A binder for this site has to serve two kinds of chemistry at once. The target, a bacterial HPt domain-containing protein, presents a mostly helical surface where leucine, isoleucine and phenylalanine lie alongside charged and polar side chains. Covering the greasy groups is useful, but burying the polar ones without a partner has a cost.

The target sequence: MEAINNLRSLGDEGDDTFLREIITIYLEDTPLRIADLKKSFHDGDKALFTRSAHTIKGSSANVGSSRVRSIAEQIEQRSKVEPIAGLADLIKELDQAYAEASKRLASYQV

The starting binder, a nanobody: DVQLQASGGGSVQAGGSLRLSCVASQNIDDLFLLGWYRQVPGSQRERVALILAQMTIYAGSVEGRFTISRDNAKNSIYLQMNNLKPEDSAVYYCRAAGRNDYWGQGTQVTVSS

Predicted structure:
């Protein structure tokens, strides 16, 4: 909630237009980055895999998606020190975390 | 009141490079969103590259080819565009937004095959 409150504070009282725009950007971009993560996992492309996780981590911090950020951080860090083939379970957890986060964030779009 | 002045557009052959500049008339350090958008006539303006706080986001079509940056001392935002393609042809607009929402006037980029 601290990240959402920070974004809300950038608008006038009762005007969530900017907050909604930032949330919209996150909801449009993050599925693409997760798709990149999955494709790079299947292709064995460690550089794209690590970069994709890094982007998901940073974007999730901006909107306060703490569980998505935490899992993305784990994926990023482990991808630097071990083969990415072993990270399938974390990718599945990331999918689940994003599904939950997107449901919560959708309430700000109305 | 902030004015954004975009420049650096022009004509270039495919594979070439351009650097766009956007100079703000006053300090924009506190604005959450700094970025570049583009528009082809008859289409909606689309996001190209953004700085959101300290995080950068790129459209998939430009990832790896374009780099957004800022110079706070010069109140400037830049877009380095490498390996340009004809589909990158558009009017490019800079934006600085947060509590207020400011747009530049646009600069034309034309990439010929």
């Amino acid at each position: 909630m601290e990240a959402i409150n920070n974004l809300r504070s950038l608008g006038d009282e009762g005007d969530d237009t900017f907050l909604r725009e930032i949330i919209t950007i996150y909801l449009e971009d993050t599925p693409l980055r997760i798709a990149d993560l999955k494709k790079s996992f299947h292709d064995g492309d460690k550089a794209l895999f690590t970069r994709s996780a890094h982007t998901i981590k940073g974007s999730s911090a901006n909107v306060g998606s703490s569980r998505v950020r935490s899992i993305a951080e784990q994926i990023e860090q482990r991808s630097k020190v071990e083969p990415i083939a072993g990270l399938a379970d974390l990718i599945k957890e990331l999918d689940q975390a994003y599904a939950e986060a997107s449901k919560r964030l959708a309430s700000y779009q109305v | 009141d902030v004015q954004l002045q975009a420049s650096g557009g022009g004509s270039v052959q495919a594979g070439g490079s351009l650097r766009l500049s956007c100079v703000a008339s006053q300090n924009i350090d506190d604005l959450f969103l700094l970025g570049w958008y583009r528009q082809v006539p008859g289409s909606q303006r689309e996001r190209v590259a953004l700085i959101l706080a300290q995080m950068t986001i790129y459209a998939g079509s430009v990832e790896g080819r374009f780099t957004i940056s800022r110079d706070n001392a010069k109140n400037s935002i830049y877009l380095q565009m490498n390996n340009l393609k004809p589909e990158d042809s558009a009017v490019y607009y800079c934006r600085a937004a947060g509590r207020n929402d400011y747009w530049g006037q646009g600069t034309q980029v034309t990439v010929s095959s």

Residues are numbered sequentially along each chain, with no antibody numbering scheme. All structures and binding outcomes here were computed, and none was measured.

At the start, the binder's F32 and L33 in CDR1 lay against the target's hydrophobic patch around F18, while CDR2 and the framework reached along the neighbouring helices. A script chose the changes, building each mutant on the best design so far, the incumbent.

Following A53N in CDR2, the target was predicted to be bound better than by the starting design. Alanine had only grazed the target's N62, whereas asparagine hydrogen-bonded to it. Amides can both donate and accept hydrogen bonds, and this pairing probably explains the gain. The mutant became the incumbent.

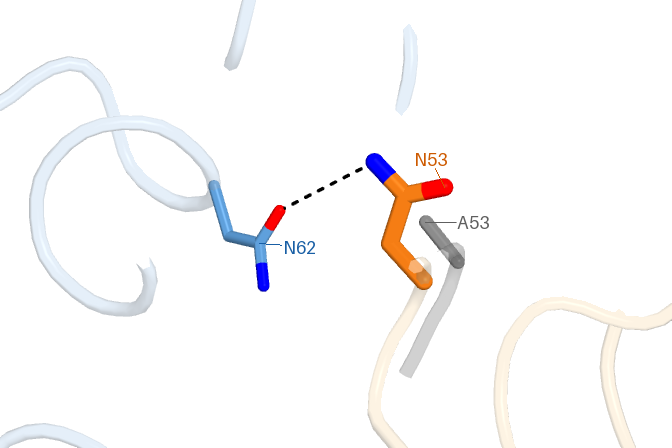
A53N beside target N62, with the old side chain in gray, the new one in orange and target residues in blue. In every panel, a dashed line is a polar contact in that particular model; the description keeps to bonds found in a majority of the models.

The mutant with M55T in CDR2 and R99G in CDR3 was predicted to enhance affinity. Methionine had rested on the target's T55, G58 and S59, and the shorter threonine kept G58. Glycine gave up arginine's hydrogen bonds to the target's S9 and L10 backbone, only brushing L10. These thinner contacts do not explain the gain, and neither change can be credited alone. Both were kept.

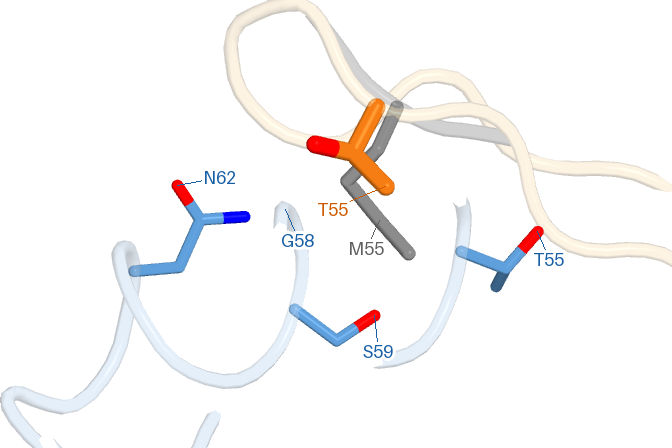
M55T near target T55, G58, S59 and N62.

With D29S in CDR1, Q54D in CDR2 and N100R in CDR3, binding was expected to increase over the incumbent. None of these binder positions touched the target steadily before or after, so the contacts offer no explanation. All three changes were carried forward.

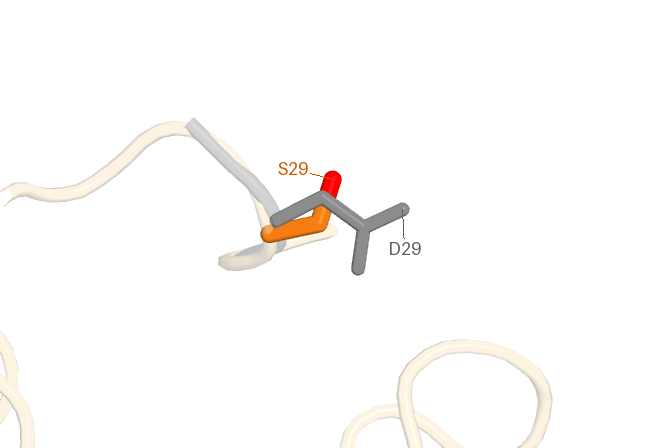
Binder D29S, with no target residue close enough to draw.

Together, L50I and N53M in CDR2 and R95Y in CDR3 strongly disfavored predicted binding. The incumbent's L50 lay on the target's I25, N53 bonded to N62, and R95 formed a salt bridge with E21. The mutant could not be placed reliably, perhaps because it had lost both polar pairings. The incumbent stayed.

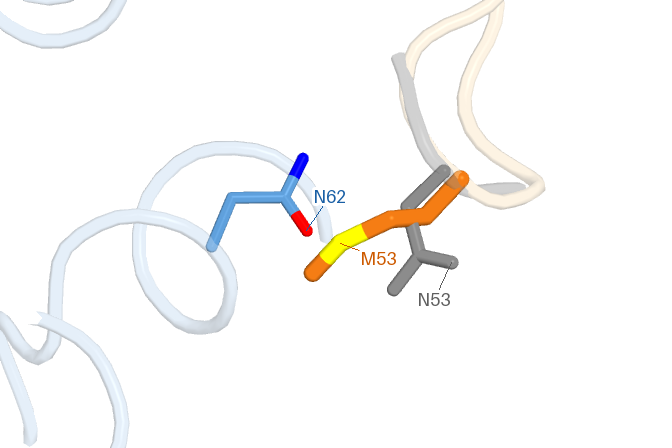
N53M near target N62, with the mutant laid onto the incumbent's pose.

After T55Y in CDR2 and G98W in CDR3, the target was expected to be bound far worse, and neither change was kept. Tyrosine added the target's S59 to threonine's contacts with T55 and G58, while tryptophan, like glycine, merely skimmed L10 and F18. Elsewhere, the binder's L52 lost its backbone hydrogen bond to N62, and its E63 lost a salt bridge with R51. The added bulk may have unseated the binder.

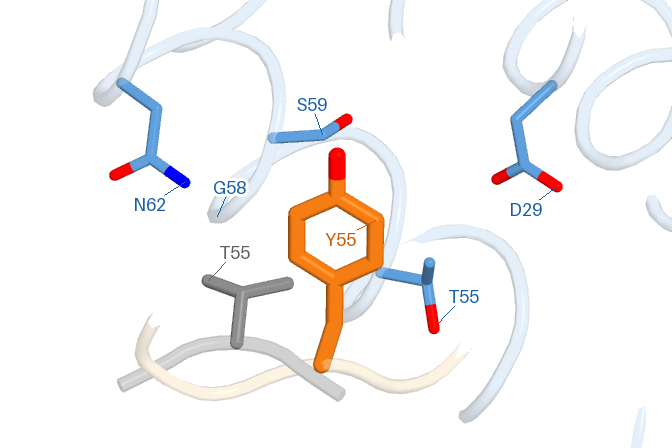
Binder T55Y among target D29, T55, G58, S59 and N62.

The mutant combining L33Y in CDR1, T55R in CDR2 and R95K in CDR3 was predicted to lower affinity sharply and was dropped. It altered the residues that met the target's F18, G58 and E21, and no trustworthy pose emerged. Lysine retains arginine's charge with less reach, but its effect cannot be separated from those of the two enlarged side chains.

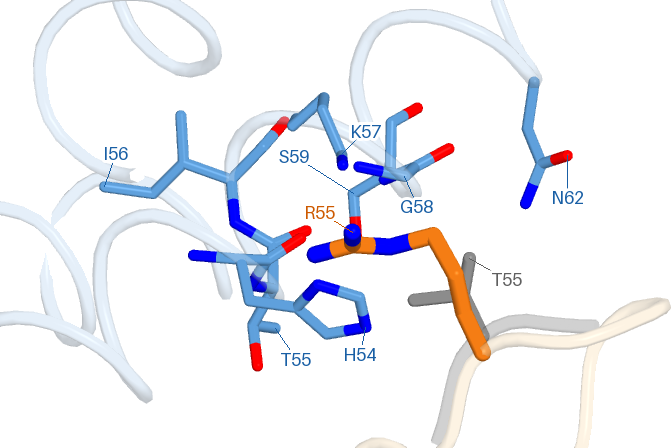
Binder T55R beside target H54 through S59 and N62, with the mutant laid onto the incumbent's pose.

Once F32R in CDR1, N53Y in CDR2 and A97L in CDR3 were made, binding was expected to fall far below the incumbent's. F32 had nestled among the target's L7, L10, F18, I22 and N62, N53 had bonded to N62, and A97 had grazed F18. The mutant's placement was uncertain, but a charge would plausibly be unwelcome in phenylalanine's greasy niche. The changes were discarded.

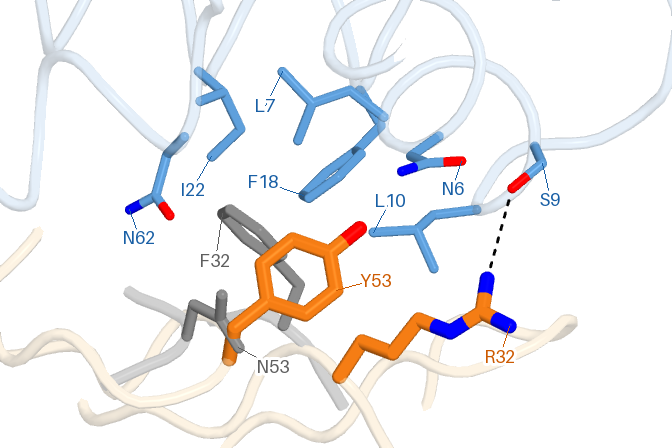
F32R and N53Y with target N6, L7, S9, L10, F18, I22 and N62.

F32H in CDR1, with R95Y and G98D in CDR3, weighed heavily against predicted binding, leaving the incumbent in place. No dependable pose was found. Histidine and aspartate would bring polar groups toward the target's L10 and F18, and tyrosine cannot replace the salt bridge to E21. Any of these could have contributed.

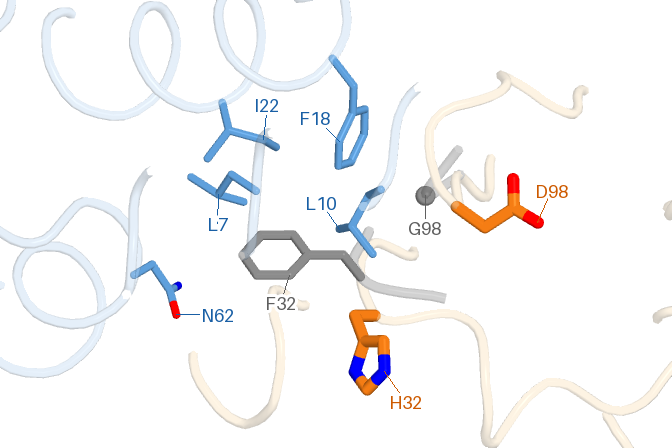
F32H and G98D near target L7, L10, F18, I22 and N62, with the mutant laid onto the incumbent's pose.

Following T55G alone in CDR2, the target was predicted to be bound far worse. The binder's threonine had rested on the target's T55 and G58, but glycine made no steady contact, and the nearby bond from binder N53 to target N62 vanished too. Threonine was retained, and it may help hold the loop in shape as well as fill space.

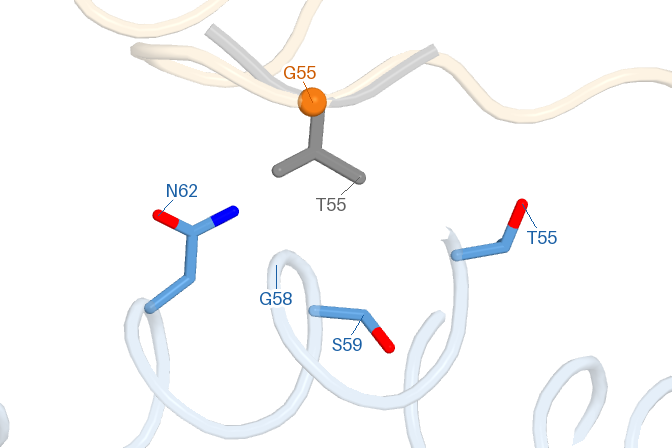
Binder T55G near target T55, G58, S59 and N62.

The mutant carrying N53W in CDR2 with A97M and G98A in CDR3 was computed to reduce affinity greatly and was set aside. It replaced the amide that paired with the target's N62 and enlarged two residues that had brushed F18. Crowding is plausible, though without a credible pose the cause remains open.

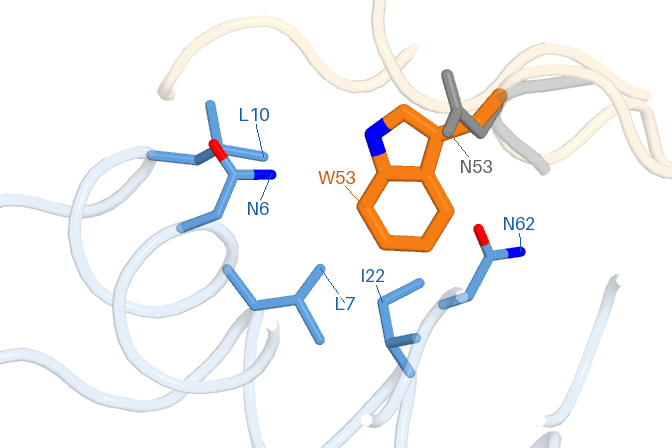
N53W near target N6, L7, L10, I22 and N62, with the mutant laid onto the incumbent's pose.

With N53I, T56Q and I57Q, all in CDR2, binding was expected to decrease steeply, so the incumbent stood. Isoleucine at 53 traded the bond to N62 for packing on the target's T55 and G58. Q56 lost a faint touch on the target's T55, and Q57 only grazed the target's D29, where isoleucine had packed. The pose shifted: binder A97 settled on F18, but binder T55 left G58 and the E63 salt bridge to R51 broke.

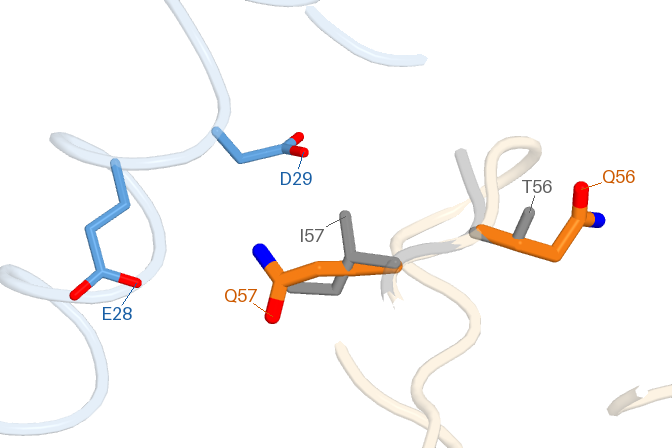
I57Q and T56Q near target E28 and D29, with the incumbent laid onto the new pose.

I57F in CDR2 disfavored predicted binding and was not adopted. The ring kept isoleucine's contact with the target's D29 and added I25 and S59. The binder's Y37 also gained a hydrogen bond to E21, and its L52 packed on I22 and I25. Yet E63 again parted from the target's R51, suggesting that the extra contacts did not repay the disturbance to the fit.

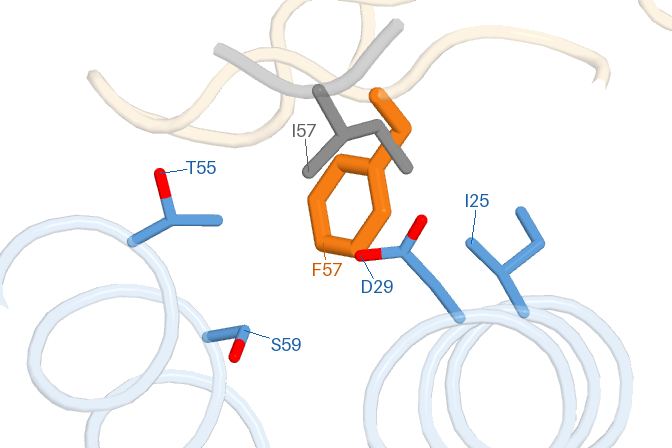
I57F among target I25, D29, T55 and S59.

After F32I in CDR1 and N53L in CDR2, the target was expected to be bound much less well, and both were rejected. Isoleucine kept the target's L10 and F18 but no longer reached L7, I22 or N62. Leucine lay against N62 without being able to hydrogen-bond to it. New packing by the binder's L52 on I22 and N62 apparently did not compensate.

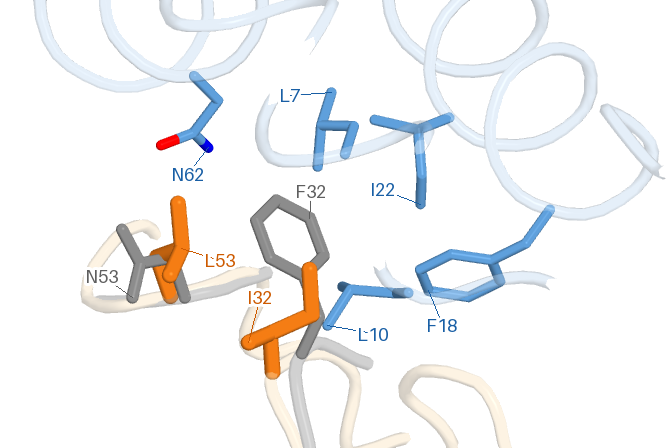
F32I and N53L with target L7, L10, F18, I22 and N62.

The G98F mutant in CDR3 was predicted to lower affinity, so glycine remained. Glycine had skimmed the target's L10 and F18, and phenylalanine skimmed only L10. The ring found no real packing despite its hydrophobic neighbours, and the loop may need glycine's backbone freedom.

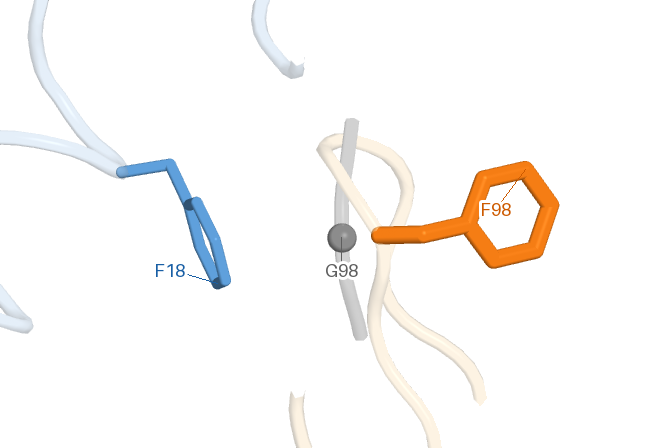
G98F near target F18.

With F32A and L33Y in CDR1 and A97W in CDR3, binding was expected to drop far below the incumbent's, and the mutant was abandoned. All three positions had bordered the target's F18. No convincing pose was obtained, which suggests that new rings nearby could not stand in for the one removed from 32.

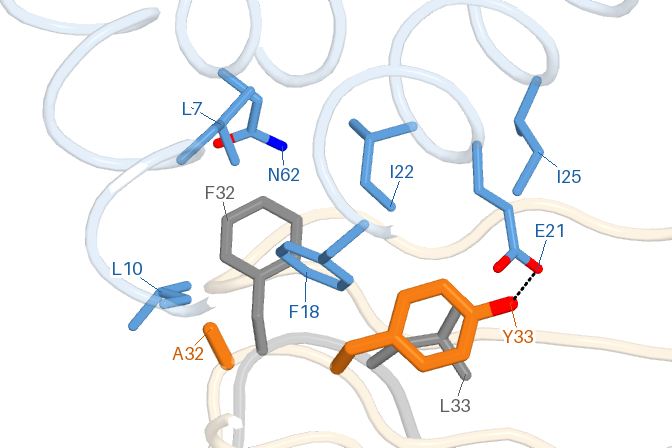
L33Y and F32A with target L7, L10, F18, E21, I22, I25 and N62.

L33N in CDR1 with T55R in CDR2 strongly disfavored predicted binding, and the incumbent held. The binder adopted a different pose. N33 left the target's F18 to bond with N62, while R55 left the target's T55 and G58 to lie on I25 and form salt bridges with E28 and D29. These attractive pairings seemingly did not make up for the original fit.

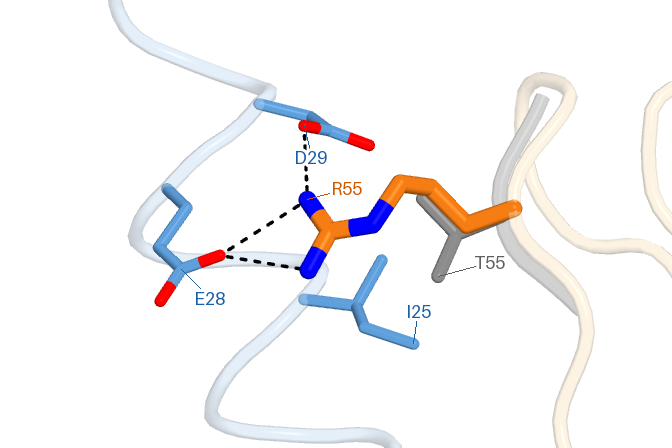
Binder T55R near target I25, E28 and D29, with the incumbent laid onto the new pose.

Following F32L in CDR1 and G99T in CDR3, the target was predicted to be bound far worse, and neither was kept. Like isoleucine before it, leucine at 32 reached only the target's L10 and F18. In the incumbent's model, G99 made a backbone hydrogen bond with L10, which threonine exchanged for packing. Binder L52 and A97 gained contacts on I22 and F18, evidently too little to offset the losses.

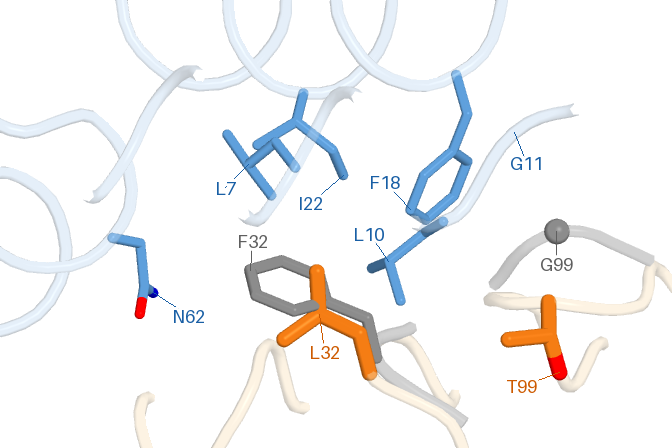
F32L and G99T with target L7, L10, G11, F18, I22 and N62.

The best design overall carried D29S, A53N, Q54D, M55T, R99G and N100R. It had a confidently modelled interface and was predicted to bind far better than the start.

Its sequence: DVQLQASGGGSVQAGGSLRLSCVASQNISDLFLLGWYRQVPGSQRERVALILNDTTIYAGSVEGRFTISRDNAKNSIYLQMNNLKPEDSAVYYCRAAGGRDYWGQGTQVTVSS

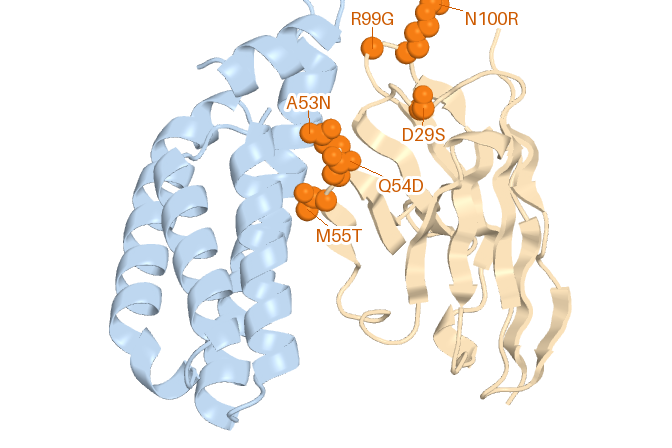
The final complex, with the target in pale blue, the binder in pale orange and side chains that differ from the start as orange spheres.

For this target, the predictions favor phenylalanine at binder position 32, spanning the target's L7, L10, F18, I22 and N62, with L33 beside it on F18. Every replacement of either fared badly, though always alongside other changes. They favor asparagine at 53 to pair with N62, supported by the backbone of L52, and a compact threonine at 55 against the target's T55 and G58. Aliphatic L50 and I57 cover the target's I25 and D29, while glycine suits 98 and 99, the latter bonding to L10 through its backbone. The favored design also pairs binder R47, R95 and E63 with target E28, E21 and R51, respectively.

The predictions argue against rings at 57 or 98 and against removing the side chain at 55. Less directly, they discourage smaller or polar residues at 32, hydrophobic ones at 53, bulk at 55 or 97, and replacing R95. New contacts were a poor guide to predicted binding when they came at the expense of established ones.